A binder to this site on a pilin from an unclassified Moritella had to satisfy two kinds of chemistry at once. Acidic side chains, costly to bury without a partner, lay among tyrosines and aliphatic residues whose surfaces suited close, nonpolar packing. All the complexes described here were modelled, and the binding outcomes were predicted from them rather than measured.

The target sequence was: MSTIIKTSAILGMVVLGGVYFGKPAYESYQITKALTQPINFGETLLPQIDKLIADYDYFPTTEDIAKAGINSSKIPMVAYISSTGDTLNIEGQLKLVLINDGIAPELINQKVIFVKDSNGEWSCSMTVEEQYRPTNCSINPPQQPVYVG

The starting antibody Fv was: VH: DVQLQESGPSLVKPSQTLSLTCSVTGDSIDSGPWSWIRKFPGNRLEYMGYVTFFDHTHYNPSLKSRISITRDTSKNQYYLDLNSVTTEDTATYYCANRARSYWGQGTLVTVSA VL: DIVLTQSPATLSVTPGNSVSLSCRASQSVKRYLHWYQQKSHESPRLLIKYASQRMSGIPSRFRGRGRGTRFRLSINSVETEDFGMYFCQQRYNGSYTFGGGTKLEIK

Backbone model:
């Protein structure tokens, strides 16, 4: 028996055999709302990344970001930050990888990915299923790994 | 005030290795990419390559089998080694910081028997 | 290799007049095109990076524009200190080449 029967019947919400009535919409909203934290945190990093690009004349590597003191220690939902920087260009991606436990299953190990394009413009993308993506970060990541999915 | 100064031999024999030093004062070589550029007779410029803080390097493909760029943080210097030189390597060699546009004065290296 | 063709090879101008220097790439370099100035017996100086971003301390009479394969450097009201060589450089995807240069000289 799951925790399904923990509440009195509240206005037509009833759990029968693990089936939830009315919960899917609320759960979807909660998943989307939870993504606000990592998106807002990532947005606060972008000016710092831009400063590193100006100083180095390339998109910073994961090592450069760590040297600058940029990390996810104050944002529990984000396990770590990585970069696609390879010292060649000012284009790149800043990736916030979500934790693998203690969050909604739909968010486990997913990524919020900030992309700086060849025009110098930032955009927000993520690997989370499209139905859960907030409107300010709803696009697909630029490239999907062929070998790892 | 940041200054870059090239040093090394002004004459190198064919088939030998050309070795140059760039000494940096007024800034740490830990800040951004450090590069070598050369200017041939006739005013043609060639970008040779760079090295970064974590020793990432990138070399001009035309030189990749002959070039090495290294650094020594304790001396605040970085280096160019160009192997198997020919008379076509005669040029003025510059060290430079790519991001901040600091350049050395240049040093003429003649490759001659 | 990406070839950069600069034109004209020599440009004669009376101080006070304006000029425009051309740089054409053999394939797109997006906006990763930079402009350098080199005066006699001096080291090159970066004027403009990423097609249009003027470096600190560079006078506003220098303006760059373009993207893809066609780029121009404009010098409004040329001053006597502006005479010398001008080079374009591309730094696209680890490819680094210079143009052949334009000599700006007094008419």
């Amino acid at each position: 028996m799951s925790t399904i029967i923990k509440t009195s019947a509240i206005l037509g919400m009833v759990v029968l055999g693990g089936v939830y009535f009315g919960k899917p919409a609320y759960e979807s909203y909660q998943i989307t709302k939870a993504l606000t934290q990592p998106i807002n945190f990532g947005e606060t990093l972008l000016p710092q990344i831009d400063k590193l690009i100006a100083d180095y004349d390339y998109f910073p590597t994961t090592e450069d970001i760590a040297k600058a003191g940029i990390n996810s220690s104050k944002i529990p939902m984000v396990a770590y930050i990585s970069s696609t920087g390879d010292t060649l260009n000012i284009e790149g991606q800043l990736k916030l990888v979500l934790i693998n436990d203690g969050i909604a299953p739909e968010l486990i190990n997913q990524k919020v990915i900030f992309v700086k394009d060849s025009n110098g413009e930032w955009s927000c993308s993520m690997t989370v299923e499209e139905q859960y993506r907030p409107t300010n970060c709803s696009i697909n990541p630029p490239q999907q790994p062929v070998y790892v999915g | 005030d940041v200054q870059l100064q090239e040093s090394g031999p002004s004459l190198v024999k064919p088939s030998q290795t050309l070795s140059l030093t760039c000494s940096v004062t007024g800034d740490s070589i830990d800040s951004g990419p450090w590069s070598w550029i050369r200017k041939f007779p006739g005013n043609r410029l060639e970008y040779m390559g760079y090295v970064t803080f974590f020793d990432h390097t990138h070399y001009n493909p035309s030189l990749k089998s002959r070039i090495s760029i290294t650094r020594d943080t304790s001396k605040n210097q970085y280096y160019l080694d160009l192997n198997s030189v020919t008379t076509e390597d005669t040029a003025t060699y510059y060290c430079a910081n790519r991001a901040r546009s600091y350049w050395g004065q240049g040093t003429l290296v003649t490759v001659s028997a | 290799d990406i070839v950069l063709t600069q034109s004209p090879a020599t440009l004669s101008v009376t101080p006070g007049n304006s000029v425009s220097l051309s740089c054409r790439a053999s394939q797109s370099v997006k906006r990763y095109l930079h402009w350098y100035q080199q005066k006699s017996h001096e080291s090159p100086r970066l004027l403009i990076k990423y097609a249009s971003q003027r470096m600190s301390g560079i006078p506003s009479r220098f303006r760059g524009r373009g993207r893809g394969t066609r780029f121009r450097l404009s010098i409004n009201s040329v001053e006597t200190e502006d005479f010398g060589m001008y080079f374009c450089q591309q730094r696209y995807n680890g490819s680094y080449t210079f143009g052949g240069g334009t000599k700006l000289e007094i008419k």

Binder residues carry the prefix H: or L: for the heavy or light chain, and target residues carry none. Numbering runs sequentially along each chain and follows no antibody scheme.

In the starting model, the second heavy-chain binding loop, CDR-H2, lay across Tyr58, Glu63, Lys67 and Thr87. H:Arg98 and L:Arg91 formed salt bridges with Asp57, while CDR-L1 covered Asn89 to Glu91 and reached Ser118 and Asn119.

The first variant, H:p.Pro33Ser + H:p.His56Arg + L:p.Arg31Val, was predicted to reduce binding greatly. Originally, H:Pro33 had rested on Tyr56 and Tyr58, H:His56 on Thr87, and L:Arg31 on Asn119. The variant could not be placed reliably on the target, so its contacts offered no explanation, and the starting design was kept.

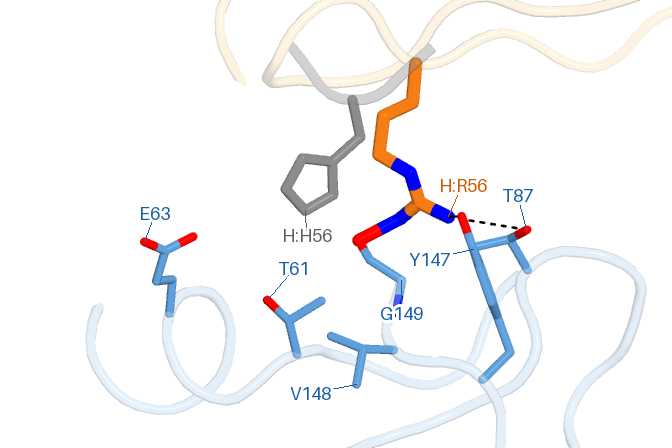
H:p.His56Arg is shown with target residues including Thr61, Glu63 and Thr87, with the old side chain gray, the new one orange and the target's residues blue. Dashes in these pictures mark polar contacts in a single prediction; the text goes by what most predictions agree on, which may be fewer bonds.

With H:p.His56Arg + L:p.Tyr92Asn, predicted affinity worsened sharply. L:Tyr92, in CDR-L3, had made no lasting contact with the target, and again no dependable binding geometry emerged. Suspicion fell on the arginine common to both variants, but it had not been tested alone. Neither replacement was retained.

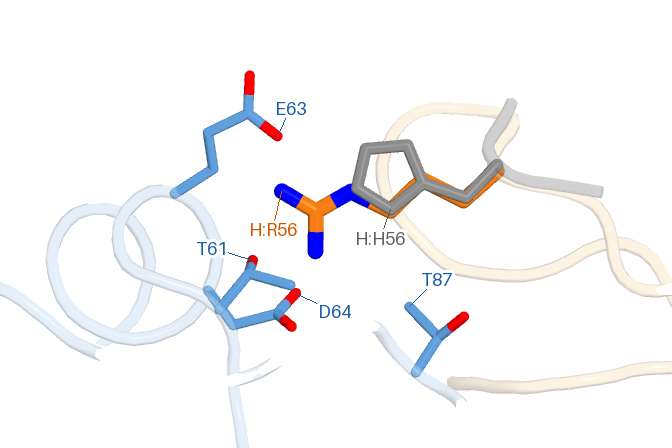
H:p.His56Arg is shown near Thr61, Glu63, Asp64 and Thr87, with the variant superimposed on the earlier design's pose.

When H:p.Phe53Pro + L:p.Tyr92Asn + L:p.Gly94Lys was introduced, the binder became a far tighter predicted partner. H:Phe53 had packed against Lys67, whereas the proline only grazed Tyr56, Tyr58 and Asp64. Both new CDR-L3 residues brushed Leu88, and the unchanged L:Tyr96 now settled against it. These modest contacts hardly accounted for so large a gain, although a compact, rigid proline may have helped CDR-H2 to seat. This variant became the best design so far.

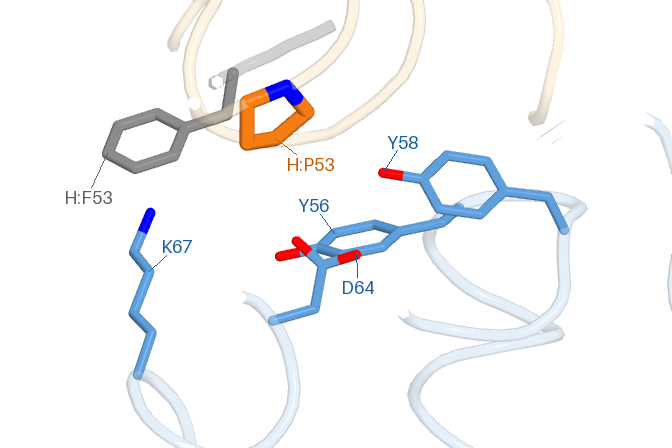
H:p.Phe53Pro is shown with Tyr56, Tyr58, Asp64 and Lys67.

On that background, H:p.His56Arg + L:p.Tyr96Phe was predicted to enhance binding. The histidine's hydrogen bond to Glu63 became a salt bridge, and the longer arginine also lay against Thr61. L:Phe96 gave up the tyrosine's hydrogen bond to the Leu88 backbone but kept the nonpolar contact, and H:Arg98 now bonded to that backbone. Both replacements were carried forward. The arginine's earlier showing had thus probably depended on the residues that accompanied it.

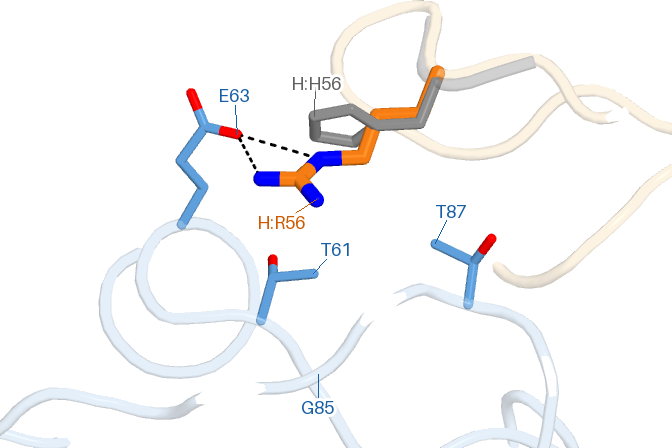
H:p.His56Arg is shown with Thr61, Glu63, Gly85 and Thr87.

For H:p.Phe54Lys + H:p.His58Leu + H:p.Arg98Phe, computed affinity fell steeply. H:Arg98, in CDR-H3, had paired with Asp57 and donated hydrogen bonds to the backbone at Asp57, Thr87 and Leu88, none of which a phenyl ring could do. H:Lys54 lost the packing of H:Phe54 on Glu63 and Lys67, and H:Tyr50 lost its hold on the Thr87 side chain. New contacts from H:Leu58 and L:Lys94 to Leu88 apparently could not compensate, and the variant was discarded.

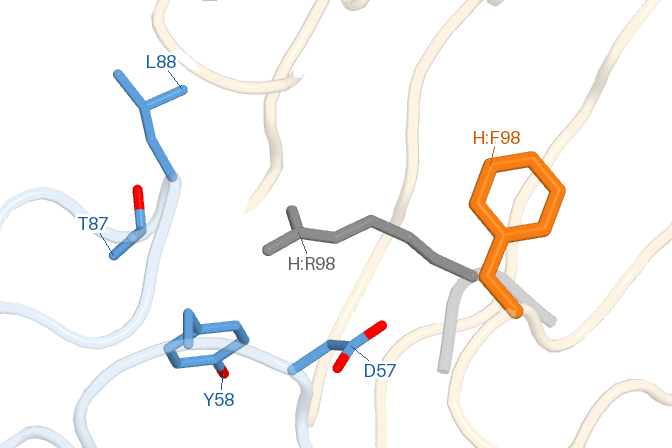
H:p.Arg98Phe is shown with Asp57, Tyr58, Thr87 and Leu88.

Given H:p.Pro53Phe + L:p.Lys30Arg, the target was expected to find the binder a looser partner. The restored phenylalanine pressed on Tyr56, Asp64 and Lys67, and L:Arg30 kept the salt bridge to Glu91 but not the lysine's contact with Ser118. H:Thr52 and H:Arg98 gained contacts, yet the H:Asp30 backbone released Lys67 and H:Tyr50 released the Thr87 side chain. The ring may have won its own packing at its neighbours' expense, and the pair was not kept.

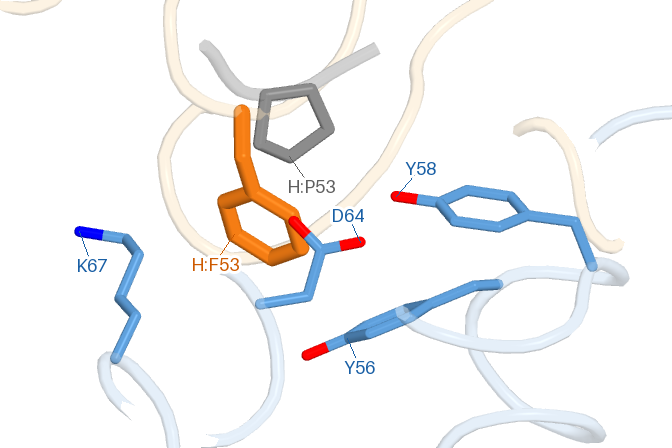
H:p.Pro53Phe is shown with Tyr56, Tyr58, Asp64 and Lys67.

The variant H:p.Phe54Asn + H:p.His58Ser had little effect on predicted binding. The asparagine traded packing on Glu63 and Lys67 for a hydrogen bond to Asp64, while the serine gave up only marginal contacts with Asp86, Thr87 and Leu88. The backbone bond from H:Asp30 to Lys67 also disappeared. An aromatic ring at H:54 therefore seemed dispensable, but the best design so far stood.

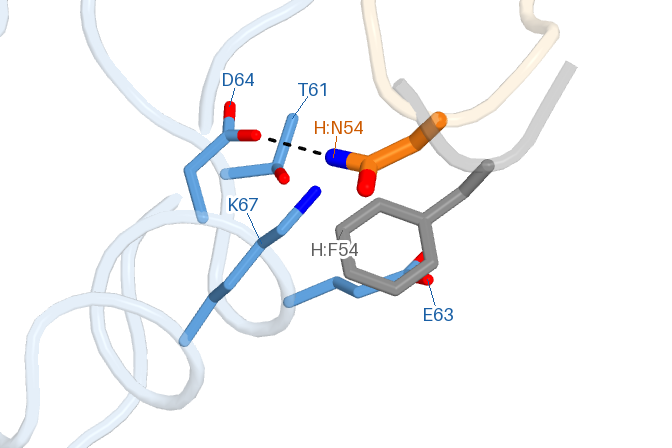
H:p.Phe54Asn is shown with Thr61, Glu63, Asp64 and Lys67.

With H:p.Pro53Glu + L:p.Lys30Asn, modelled affinity dropped markedly. No trustworthy pose was obtained, so any explanation remained conjecture. The glutamate would have brought a negative charge close to Asp64, and the neutral asparagine could not have replaced the salt bridge to Glu91. Both were set aside.

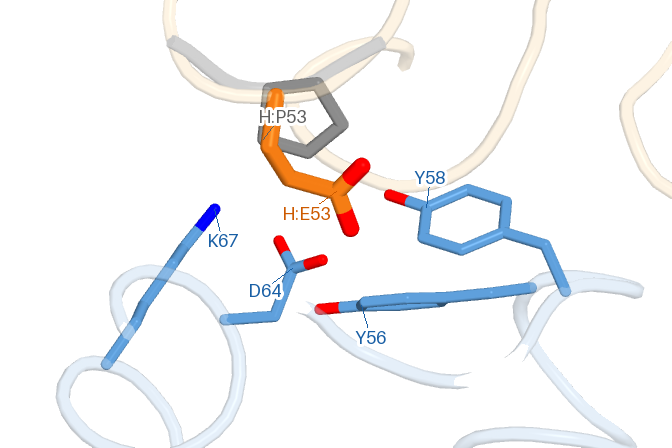
H:p.Pro53Glu is shown near Tyr56, Tyr58, Asp64 and Lys67, with the variant overlaid on the earlier design's pose.

Introducing H:p.Pro33Thr + L:p.Tyr50His made the binder a tighter partner in the prediction. In CDR-H1, the proline's packing on Tyr56 and Tyr58 gave way to a hydrogen bond from the threonine to the Tyr56 backbone. In CDR-L2, the histidine still lay on Ile90 but lacked the tyrosine's hydrogen bond to Asp57. That aspartate instead gained a salt bridge from the framework residue L:Lys49, perhaps because the smaller ring left room. H:His58 also bonded to Thr87, and the pair entered the best design so far.

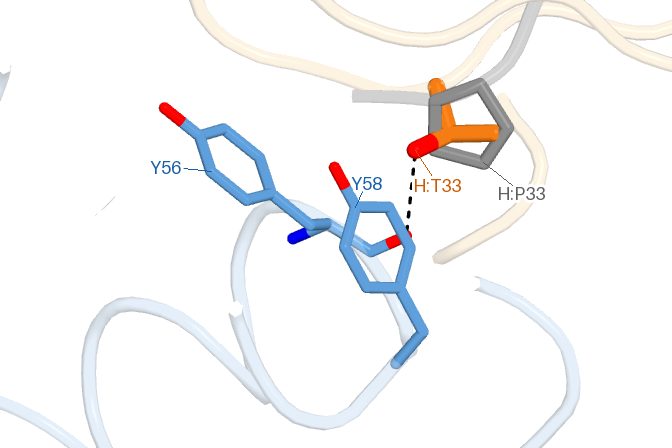
H:p.Pro33Thr is shown with Tyr56 and Tyr58.

The combination H:p.Gly32Val + H:p.Thr52Leu + H:p.Phe54Lys was predicted to weaken binding severely. The valine packed on Tyr56, which the glycine had only skimmed, and the leucine met Tyr58 and Thr87 as the threonine had. However, H:Pro53 lost its packing on Tyr56 and H:Tyr50 left the Thr87 side chain, suggesting that the added bulk had shifted CDR-H2. H:Lys54 found no steady partner despite the acids nearby. None of the three was adopted.

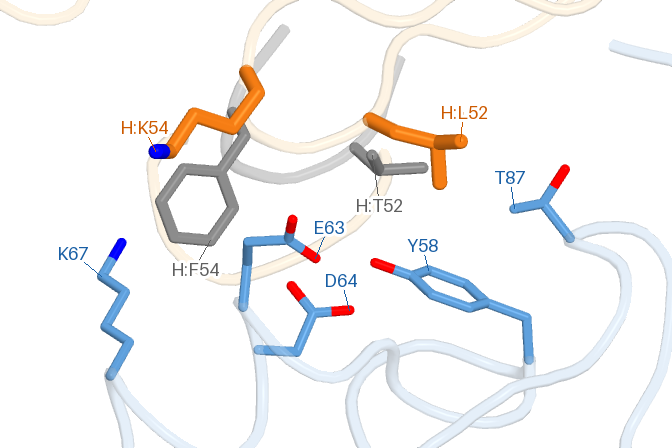
H:p.Thr52Leu + H:p.Phe54Lys is shown with Tyr58, Glu63, Asp64, Lys67 and Thr87.

For L:p.Lys49His + L:p.Phe96Glu, predicted affinity was much worse. The shorter, largely neutral histidine lost the salt bridge to Asp57. The glutamate scarcely reached Leu88, whose aliphatic side chain had suited the phenyl ring, and H:Thr52 and H:His58 lost contact with Thr87. Either replacement could have caused the decline, and both were rejected.

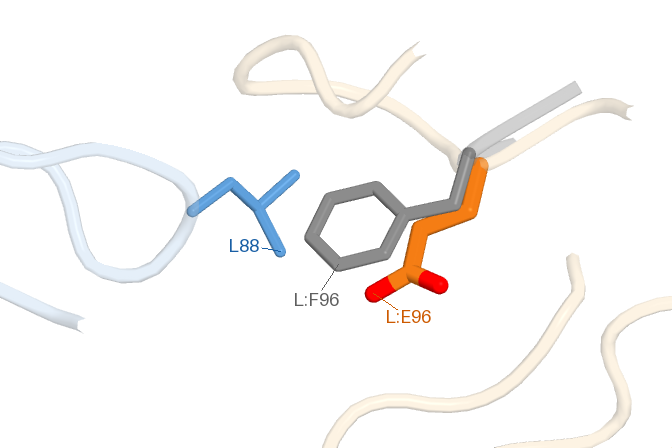
L:p.Phe96Glu is shown with Leu88.

With H:p.Arg56Tyr + L:p.Phe96Trp built in, the binder was modelled as a far looser partner. By this stage H:Arg56 bridged both Glu63 and Asp64 and hydrogen-bonded to Tyr58 and Thr61. The tyrosine bonded only to Glu63, although it packed there and on Thr87. The tryptophan still covered Leu88, but H:His58 lost its bond to Thr87. Removing a cation from between two acids was the likelier cause, though the larger indole could not be excluded. The variant was dropped.

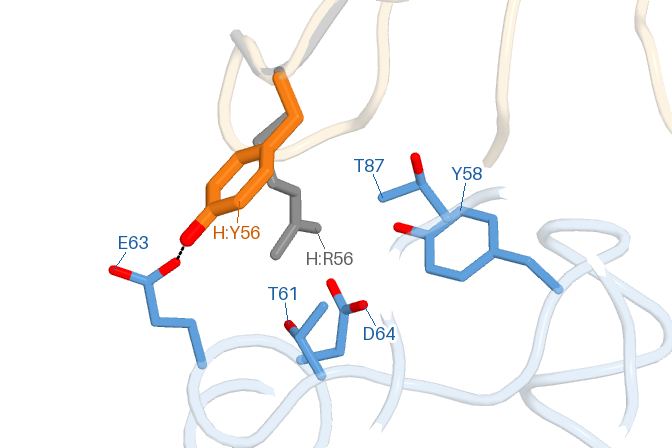
H:p.Arg56Tyr is shown with Tyr58, Thr61, Glu63, Asp64 and Thr87.

The pair H:p.Phe54Thr + H:p.Arg98Glu was predicted to reduce binding. The threonine preserved packing on Glu63 and Lys67 and added a hydrogen bond to Asp64. The glutamate, by contrast, kept none of the arginine's contacts, as might be expected of an acid facing Asp57 and backbone carbonyls. Side-chain contacts with Thr87 from H:Tyr50 and H:Thr52 were lost, and H:Arg71 came near the like charge of Lys67. The charge reversal probably dominated, and the pair was not retained.

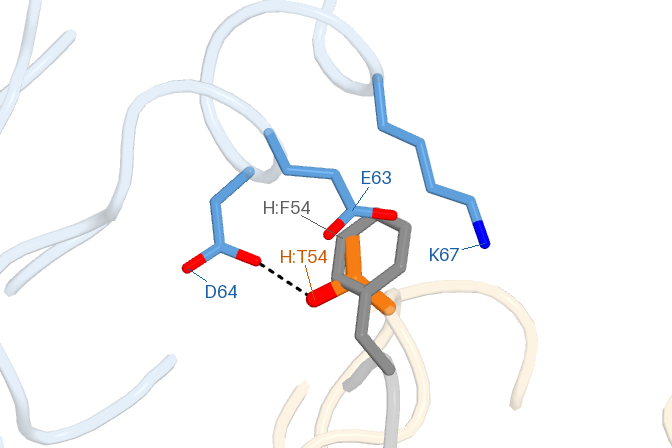
H:p.Phe54Thr is shown with Glu63, Asp64 and Lys67.

With H:p.Ser31Arg + L:p.Tyr32Leu, computed affinity declined. H:Arg31 stayed at the fringe of Asp55 and Tyr56, like the serine, and formed no salt bridge. L:Tyr32 had spanned Asn89, Ile90, Glu91 and Ser118 and hydrogen-bonded to Glu91, whereas the leucine reached only Ile90. L:Arg31 also lost Asn119. The missing ring and hydroxyl offered the simplest explanation, and the best design so far was unchanged.

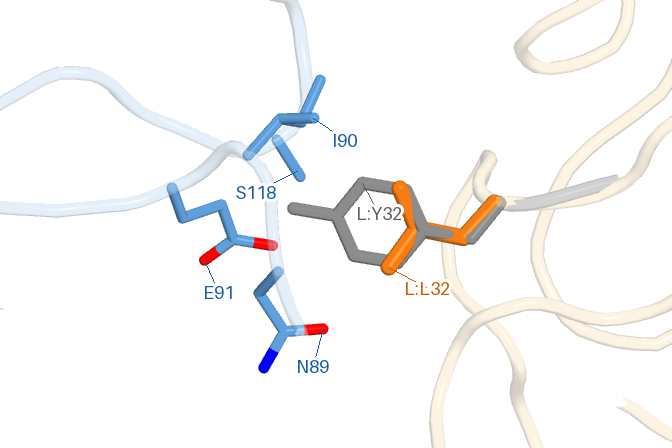
L:p.Tyr32Leu is shown with Asn89, Ile90, Glu91 and Ser118.

When H:p.Pro53Phe + L:p.His50Tyr was introduced, the binder became a much looser predicted partner. L:Tyr50 recovered its hydrogen bond to Asp57, and H:Phe53 extended the proline's contact with Tyr56 to Asp64 and Lys67. Yet H:Asp30 again lost its backbone bond to Lys67, H:Thr52 exchanged packing on Thr87 for a bond to Tyr58, and H:Arg56 lost its bond to Thr61. This supported the inference that a large ring at H:53 disturbed its neighbours, although it was never tested alone. Both reversions were discarded.

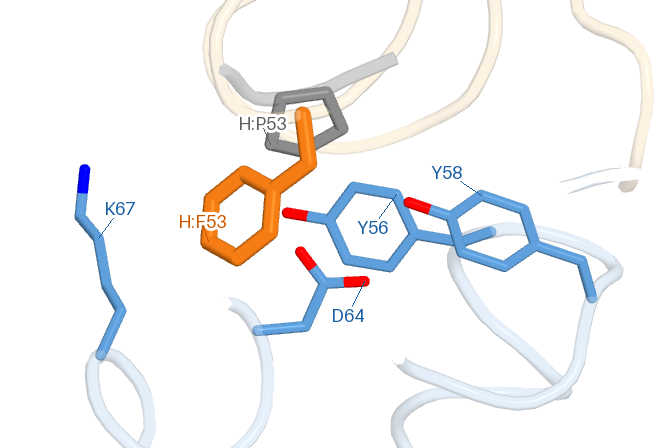
H:p.Pro53Phe is shown beside Tyr56, Tyr58, Asp64 and Lys67.

The best design overall therefore carried H:p.Pro33Thr + H:p.Phe53Pro + H:p.His56Arg + L:p.Tyr50His + L:p.Tyr92Asn + L:p.Gly94Lys + L:p.Tyr96Phe. It was predicted to bind far better than the starting design, and its interface was modelled with confidence.

Its sequence was: VH: DVQLQESGPSLVKPSQTLSLTCSVTGDSIDSGTWSWIRKFPGNRLEYMGYVTPFDRTHYNPSLKSRISITRDTSKNQYYLDLNSVTTEDTATYYCANRARSYWGQGTLVTVSA VL: DIVLTQSPATLSVTPGNSVSLSCRASQSVKRYLHWYQQKSHESPRLLIKHASQRMSGIPSRFRGRGRGTRFRLSINSVETEDFGMYFCQQRNNKSFTFGGGTKLEIK

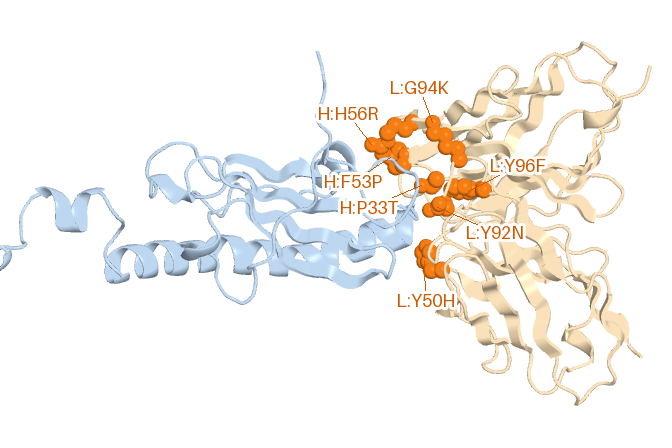
The whole final complex is shown with the target pale blue, the binder pale orange and the side chains that differ from the start as orange spheres.

Taken together, the predictions favored positive charges placed where they could reach the target's acids. H:Arg98, L:Lys49 and L:Arg91 surrounded Asp57, H:Arg56 spanned Glu63 and Asp64, H:Arg100 met Asp55, and L:Lys30 met Glu91. They also favored phenylalanine at L:96 against Leu88, and tyrosines at L:32 and H:50 to combine packing with hydrogen bonds to Glu91 and Thr87. Compact residues appeared to suit the region around Tyr56, with threonine at H:33 and proline at H:53, while histidine at L:50 sufficed to cover Ile90.

Although replacements were always judged in combination, the predictions argued against removing those salt bridges, putting acids at H:53, H:98 or L:96, and adding bulk at H:32, H:52 or H:53. Extra cations that found no acid to pair with, as at H:31 and H:54, brought no evident benefit. The favored designs complemented the target's charges while leaving the contacts around Thr87 and Leu88 intact.